The target is the 3-hydroxymyristoyl/3-hydroxydecanoyl-(acyl carrier protein) dehydratase from Ruminobacter.

Target sequence: MNLPDFGKSEVSENSLRIQARFPEKLDWFNGHFEYRKIFPGVGQLYVISRLAEKFFGINLNTDGVSFDTVKYNHMIFPETEAVISISVGNGSLSFVIADASDESMIYSQGKISFGK

Starting nanobody, numbered sequentially along the chain: QWQLVESGGGLVQAGGSLRLSCTASGFAVSDYVMAWYRQTAGNEREWVAFIFPDGVLIYAKSVKGRFTISRDNAKNTVYLQMNSLKPEDTAVYYCATRSGSSASGGQSHWGQGTPVTVSS

Predicted complex (target, then binder):
């Protein structure tokens, strides 16, 4: 599985803010449709899960993670530059994927629950 | 030709358990994102669980802690262990794969579905 190109990050105990570019070469963009390639929702969940593992130590392979209240507002096209924000709360994480040039443009948002 | 064949559905009382199986042919289940979806009458299919080639597991919140997705690469089979079943889990369950590589031709592939009924 391929991940976006990650850039500058701002990390604290309870938050992550990281720049991400979605290059066309990602396997997630492979398709045989005549219309424009998109980065699919399942790929977005995977990216968020891997960030949660890396920055907050969430175990992805034994118990897995669950997602709640996921909303896909706008399609992510090849070469999109985004900012991914993750905030930690009690037993869950909130995420937002926003456009790097206009953070009021939300591609997706939701919650990750972890633990048994 | 890629095929997915589900089995293991049936009638079960609330609180019971079922194990669904999805046997694949034409590709290795270890190479692709494998998924379980479910569909109730009059509604769109909704995803339930994913297993990724690297072993990452993702669940819908409504089933986390009750359902477990797994695979047996030697049998080329994906499973959904469903415990503590509720009437709300009544649906037709579908095995699916979503291509993350050019090997699949970039299309979703679905089984025919296996019905699960949970009686109160």
């Amino acid at each position: 599985m391929n991940l976006p190109d990650f850039g500058k990050s701002e990390v604290s105990e309870n938050s992550l803010r990281i720049q991400a570019r979605f290059p066309e070469k990602l396997d997630w963009f492979n398709g045989h449709f005549e219309y424009r390639k998109i980065f699919p929702g399942v790929g977005q969940l995977y990216v968020i899960s891997r960030l949660a593992e890396k920055f907050f130590g969430i175990n992805l392979n034994t118990d897995g993670v669950s997602f709640d209240t996921v909303k896909y507002n706008h399609m992510i096209f090849p070469e999109t530059e985004a900012v991914i924000s993750i905030s930690v709360g009690n037993g869950s994480l909130s995420f937002v994927i926003a456009d790097a040039s206009d953070e009021s443009m939300i591609y997706s948002q939701g919650k990750i629950s972890f633990g048994k | 030709q890629w095929q997915l064949v589900e089995s293991g559905g049936g009638l079960v009382q609330a609180g019971g358990s079922l194990r669904l199986s999805c046997t694949a042919s034409g590709f290795a289940v270890s190479d692709y994102v494998m998924a379980w979806y479910r569909q109730t009458a009059g509604n769109e299919r909704e995803w339930v669980a994913f297993i990724f080639p690297d072993g990452v597991l993702i669940y819908a919140k409504s089933v986390k802690g009750r359902f477990t997705i797994s695979r047996d690469n030697a049998k080329n089979t994906v499973y959904l262990q469903m415990n503590s079943l509720k009437p709300e889990d009544t649906a037709v369950y579908y095995c699916a794969t979503r291509s993350g590589s050019s090997a699949s031709g970039g299309q979703s592939h679905w089984g025919q579905g296996t019905p699960v009924t949970v009686s109160s």

All structures and changes in binding described here were predicted, and none was measured.

Trial 1 made the change R98Y in the binder's CDR3, and predicted binding stayed about the same. Arg98 had rested against target Pro40. The tyrosine kept that contact, leaned on target Trp28 and hydrogen-bonded to its backbone. Elsewhere, hydrogen bonds to target Asn61 and Asp63 were lost, possibly offsetting the gain. The starting design remained the baseline.

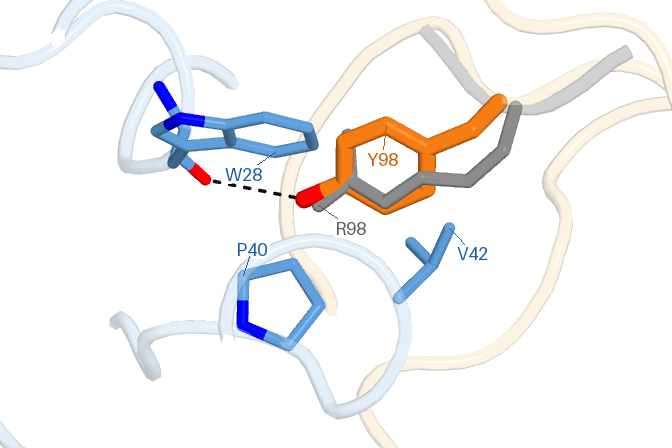
R98Y, with the old side chain in gray, the new in orange, and target Trp28, Pro40 and Val42 in blue. Dashes in these pictures mark polar contacts in a single prediction; the text follows the consensus of the predictions, so the two can differ.

Trial 2, L57F in CDR2, gave a much poorer predicted binder. Leu57 had paired its backbone with those of target Leu60 and Val65 while lying against target Asn61. The variant could not be placed reliably, so it is only an inference that the larger, rigid ring disturbed this pairing.

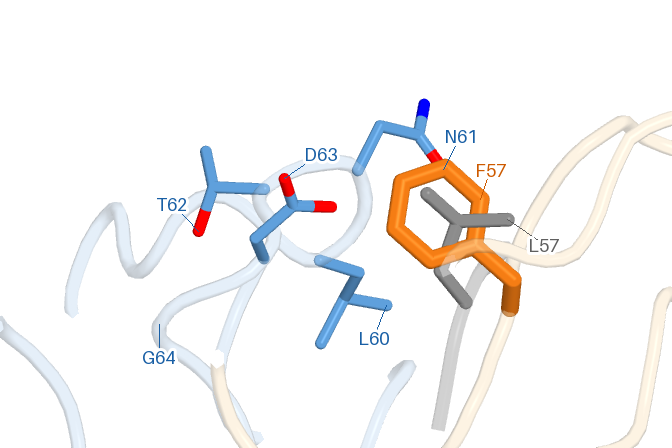
L57F beside the target loop from Leu60 to Gly64.

Trial 3 combined R98D, S99D and S104D in CDR3, and the modelled interface improved. Binder position 98 gave up its contact with target Pro40, position 99 had no lasting partner before or after, and Asp104 gained only a glancing contact with target Ile38. These contacts did not explain the improvement. All three aspartates entered the baseline.

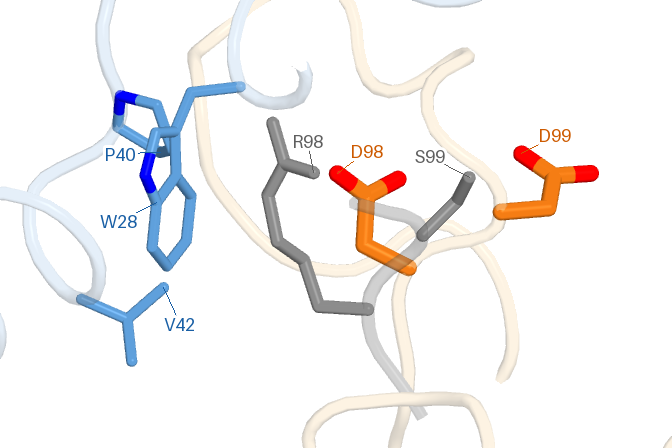
R98D and S99D near target Trp28, Pro40 and Val42.

In trial 4, D54G, Y59A and G100L together were computed to be strongly unfavorable. Binder Asp54 had formed a salt bridge with target Arg50 and hydrogen bonds with target Tyr46 and Asn61. Binder Tyr59 had paired with the target backbone at Val65 and Phe67, and binder Gly100 had grazed target Asn30 to His32. Losing the carboxylate was a plausible cost, but with three changes and no dependable model of the complex, the cause stayed open.

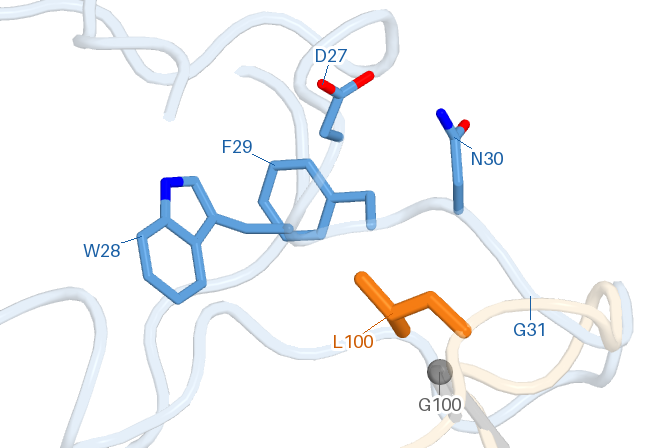
G100L, laid onto the earlier design's pose, beside target Asp27 to Gly31.

Trial 5 introduced F52L in CDR2, and the modelled interface deteriorated sharply. Phe52 had sat against target Trp28, Val42 and Tyr46, a largely hydrophobic group of helical residues. The variant found no convincing binding position. Leucine is also hydrophobic, which suggested that this patch needed the breadth of an aromatic ring.

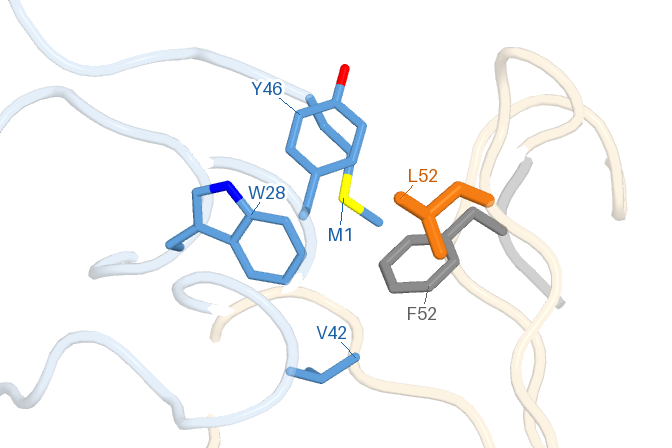
F52L among target Met1, Trp28, Val42 and Tyr46.

Trial 6 brought together D54E, Y59R and A103V and yielded a far poorer predicted binder. The binder's Glu54 still hydrogen-bonded to target Tyr46 but lost the links to target Arg50 and Asn61, despite keeping the charge. Its Arg59 preserved the backbone pairing and added a hydrogen bond to target Asp63, while its Val103 newly reached target Phe33. The whole binder shifted, and its Lys64 let go of target Asp63 and Val65. Glutamate's extra length may have spoiled the salt bridge, though that change was not isolated.

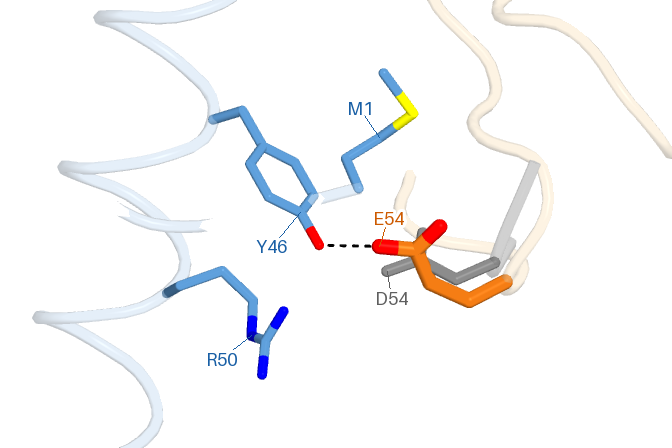
D54E with target Met1, Tyr46 and Arg50.

Trial 7, comprising G55D, L57H and G105F, was computed to be highly unfavorable. In the binder, Asp55 retained a backbone hydrogen bond to target Asn61, but neighbouring Asp54 lost its own. Binder His57 paired with target Val65 but no longer with Leu60. Binder Phe105 lay against target Tyr72 and Met75, whereas the glycine had only brushed target Ile38, Pro40 and Gly41. The new CDR3 contacts apparently did not make up for the frayed bonding along CDR2.

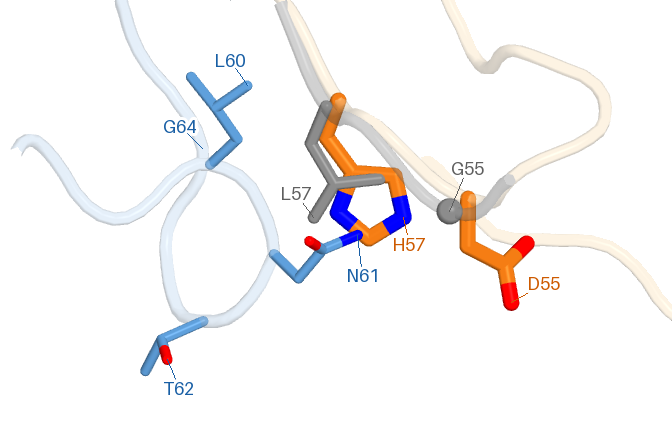
L57H and G55D beside target Leu60, Asn61, Thr62 and Gly64.

With F50W, G55L and I58Y in trial 8, the modelled interface deteriorated greatly. Binder Phe50 had contacted target Val42, binder Gly55 had bonded through its backbone to target Asn61, and binder Ile58 had nestled against target Leu45 and Phe67. All three replacements added bulk, so crowding was plausible, but the variant's placement was too uncertain to show it.

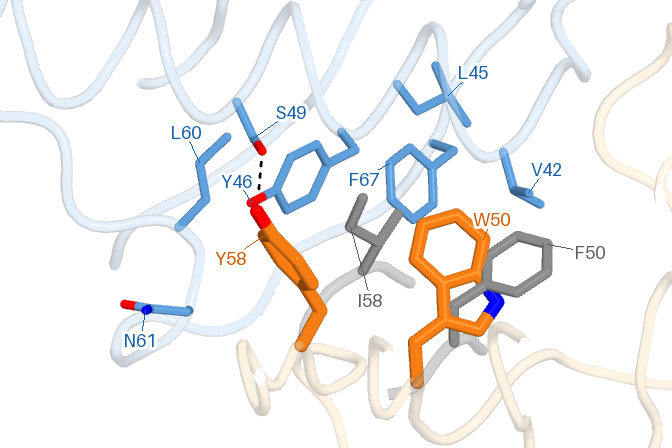
I58Y and F50W with target residues including Val42, Leu45 and Phe67.

Trial 9 tested P53S, I58Y and S101A, and the result was a much poorer predicted binder. In the baseline, binder Pro53 had touched target Met1 and binder Ser101 had touched target His32. No trustworthy arrangement emerged for the variant. Sharing I58Y with trial 8 cast suspicion on a large, hydroxyl-bearing ring beside target Leu45 and Phe67, although neither trial tested it alone.

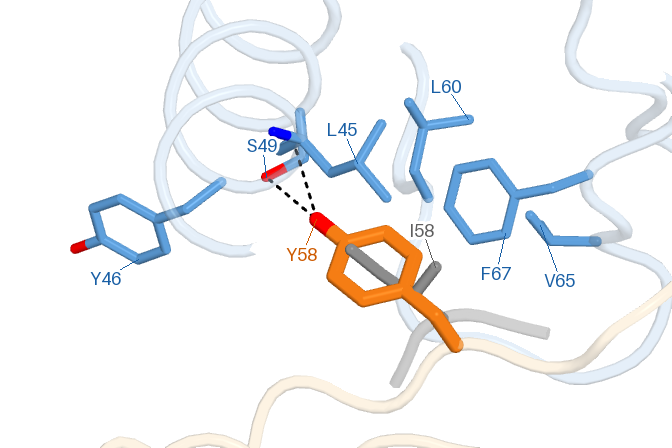
I58Y with target residues including Leu45, Val65 and Phe67.

Trial 10 applied the reversion D98R, which was computed to be favorable. Where Asp98 had held no stable contact, the long arginine reached target Pro40 again and hydrogen-bonded to the backbone of target Trp28. This implied that the gain in trial 3 had come from S99D, S104D or both. Arg98 joined those two changes in the baseline.

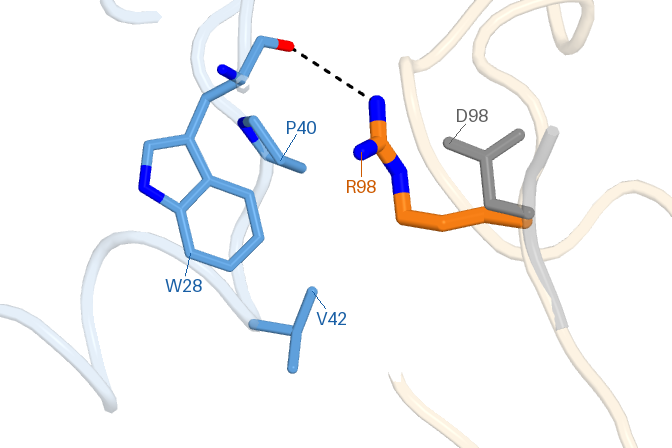
D98R near target Trp28, Pro40 and Val42.

Trial 11 made the CDR3 changes A103P, D104S and Q107P and produced a better predicted binder. Binder Pro103 lay against target Tyr35 as the alanine had, position 104 still only skimmed target Ile38, and position 107 remained without a steady partner. Binder Arg98 lost its hydrogen bond to target Trp28. The contacts offered no explanation, though the prolines may have stiffened the loop in a useful shape. All three changes were carried into the baseline.

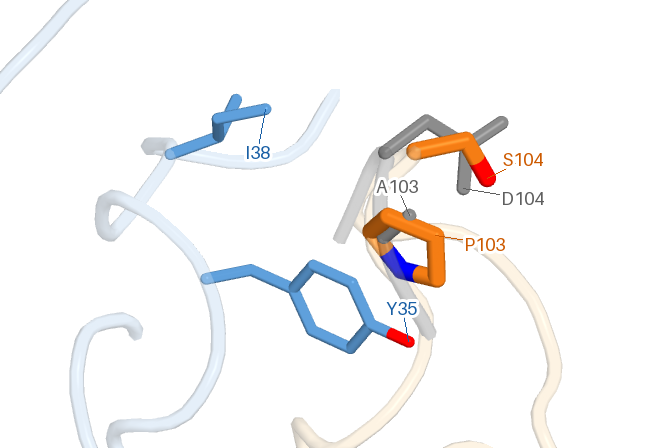
A103P and D104S beside target Tyr35 and Ile38.

In trial 12, with I58F, R98K and S104G, the modelled interface deteriorated severely. Binder Phe58 kept target Leu45 and Phe67 as partners and added Tyr46, Ser49 and Val65, while binder Lys98 and Gly104 lost touch with the target. Binder Tyr59 also lost its backbone bond to target Phe67, and binder Val33 and Trp47 came away from target Trp28 and Leu45, respectively. The larger ring may have wedged the surfaces apart, but the CDR3 changes could also have contributed.

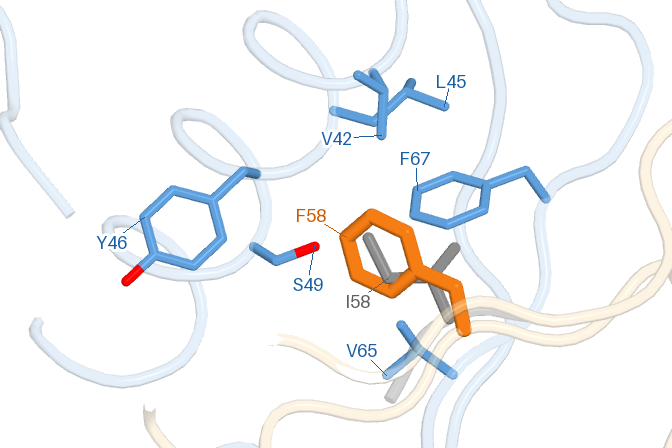
I58F among target Val42, Leu45, Tyr46, Ser49, Val65 and Phe67.

Trial 13, V56R in CDR2, was computed to be very unfavorable. Val56 had made hydrophobic contact with target Tyr46 and Leu60. The arginine stayed against Tyr46 and gained a salt bridge to target Glu53 and a backbone hydrogen bond to target Asn61, but it left Leu60 and came close to the positive charge of target Arg50. Binder Leu57 also lost its backbone bond to target Leu60. Repulsion and the disturbed pairing probably outweighed the new bonds.

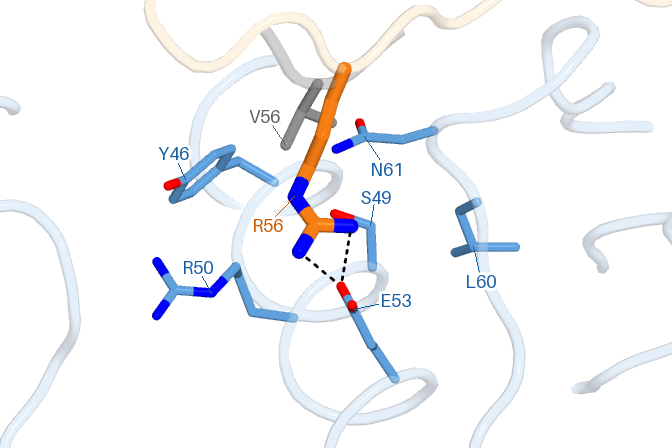
V56R with target residues including Tyr46, Arg50, Glu53 and Leu60.

Trial 14 introduced R98L and gave a poorer predicted binder. The leucine settled against target Val42 instead of Pro40. Arginine and tyrosine had both reached Pro40 and performed alike, whereas aspartate and leucine missed it and fell behind arginine, so that contact appeared to be useful.

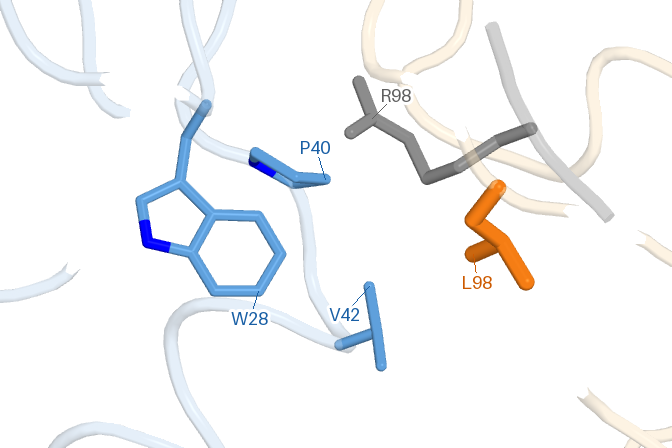
R98L near target Trp28, Pro40 and Val42.

Trial 15 made the change I58Q, and the modelled interface deteriorated markedly. The variant could not be positioned on the target with any certainty. Glutamine is close to isoleucine in size, so the likely cost was offering a polar amide to target Leu45 and Phe67 in place of a branched hydrocarbon.

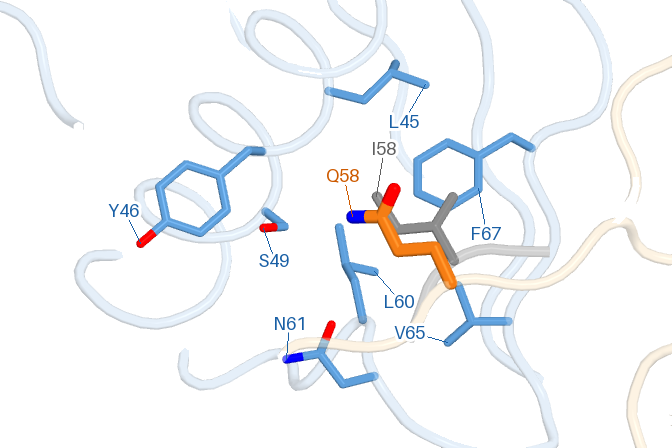
I58Q with target residues including Leu45, Leu60 and Phe67.

Trial 16 combined F50Y, Y59D and S101A and was computed to be unfavorable. Binder Tyr50 still met target Val42, and binder Asp59 kept the backbone pairing while adding a hydrogen bond to target Ser66. Binder Ala101 rested on target Phe33, replacing the serine's faint contacts with target His32 and Tyr35. Binder Lys64 lost its contact with target Val65, but nothing in these contacts clearly accounted for the decline.

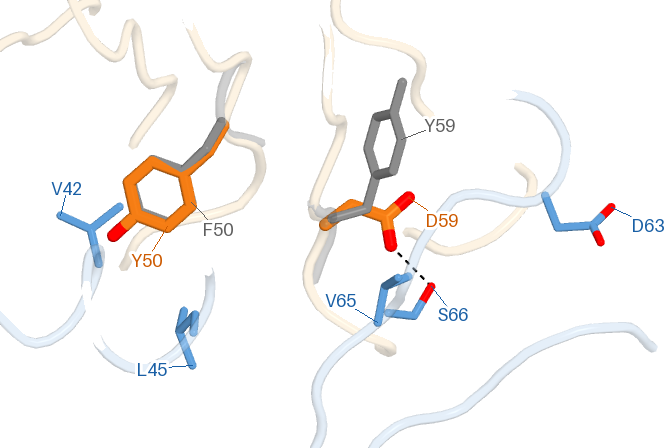
Y59D and F50Y with target Val42, Leu45, Asp63, Val65 and Ser66.

The best design overall was the baseline set in trial 11, a far better predicted binder than the start, with a confidently modelled interface. Because binder positions 98 and 104 had reverted, it differed from the start only by S99D, A103P and Q107P.

Final sequence: QWQLVESGGGLVQAGGSLRLSCTASGFAVSDYVMAWYRQTAGNEREWVAFIFPDGVLIYAKSVKGRFTISRDNAKNTVYLQMNSLKPEDTAVYYCATRDGSSPSGGPSHWGQGTPVTVSS

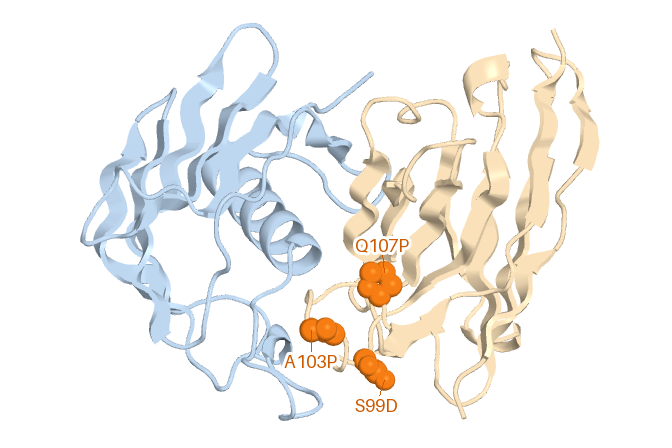
The final complex, with the target in pale blue, the binder in pale orange and the side chains of S99D, A103P and Q107P as orange spheres.

For this target, the predictions favored an interface carried by CDR2 and the adjoining framework. Binder Leu57, Tyr59 and Lys61 paired their backbones with target Leu60, Val65 and Phe67. Around that pairing, the preferred binder side chains were an aromatic Phe52 against target Trp28, Val42 and Tyr46, a small hydrophobic Val56 against target Tyr46 and Leu60, and a branched Ile58 against target Leu45 and Phe67. Binder Trp47 and Phe50 added nonpolar contacts, and binder Asp54 and Lys61 formed salt bridges with target Arg50 and Asp68, though none of these four was varied alone.

In CDR3, the predictions favored arginine at position 98 reaching target Pro40, with tyrosine comparable in the starting design, along with Asp99, Pro103 and Pro107, whose separate contributions stayed unresolved. They argued against a ring at binder position 57, losing the ring at 52, a positive charge at 56, and a polar or probably an aromatic side chain at 58. Variants that gained contacts while losing part of the CDR2 backbone pairing were consistently much poorer predicted binders.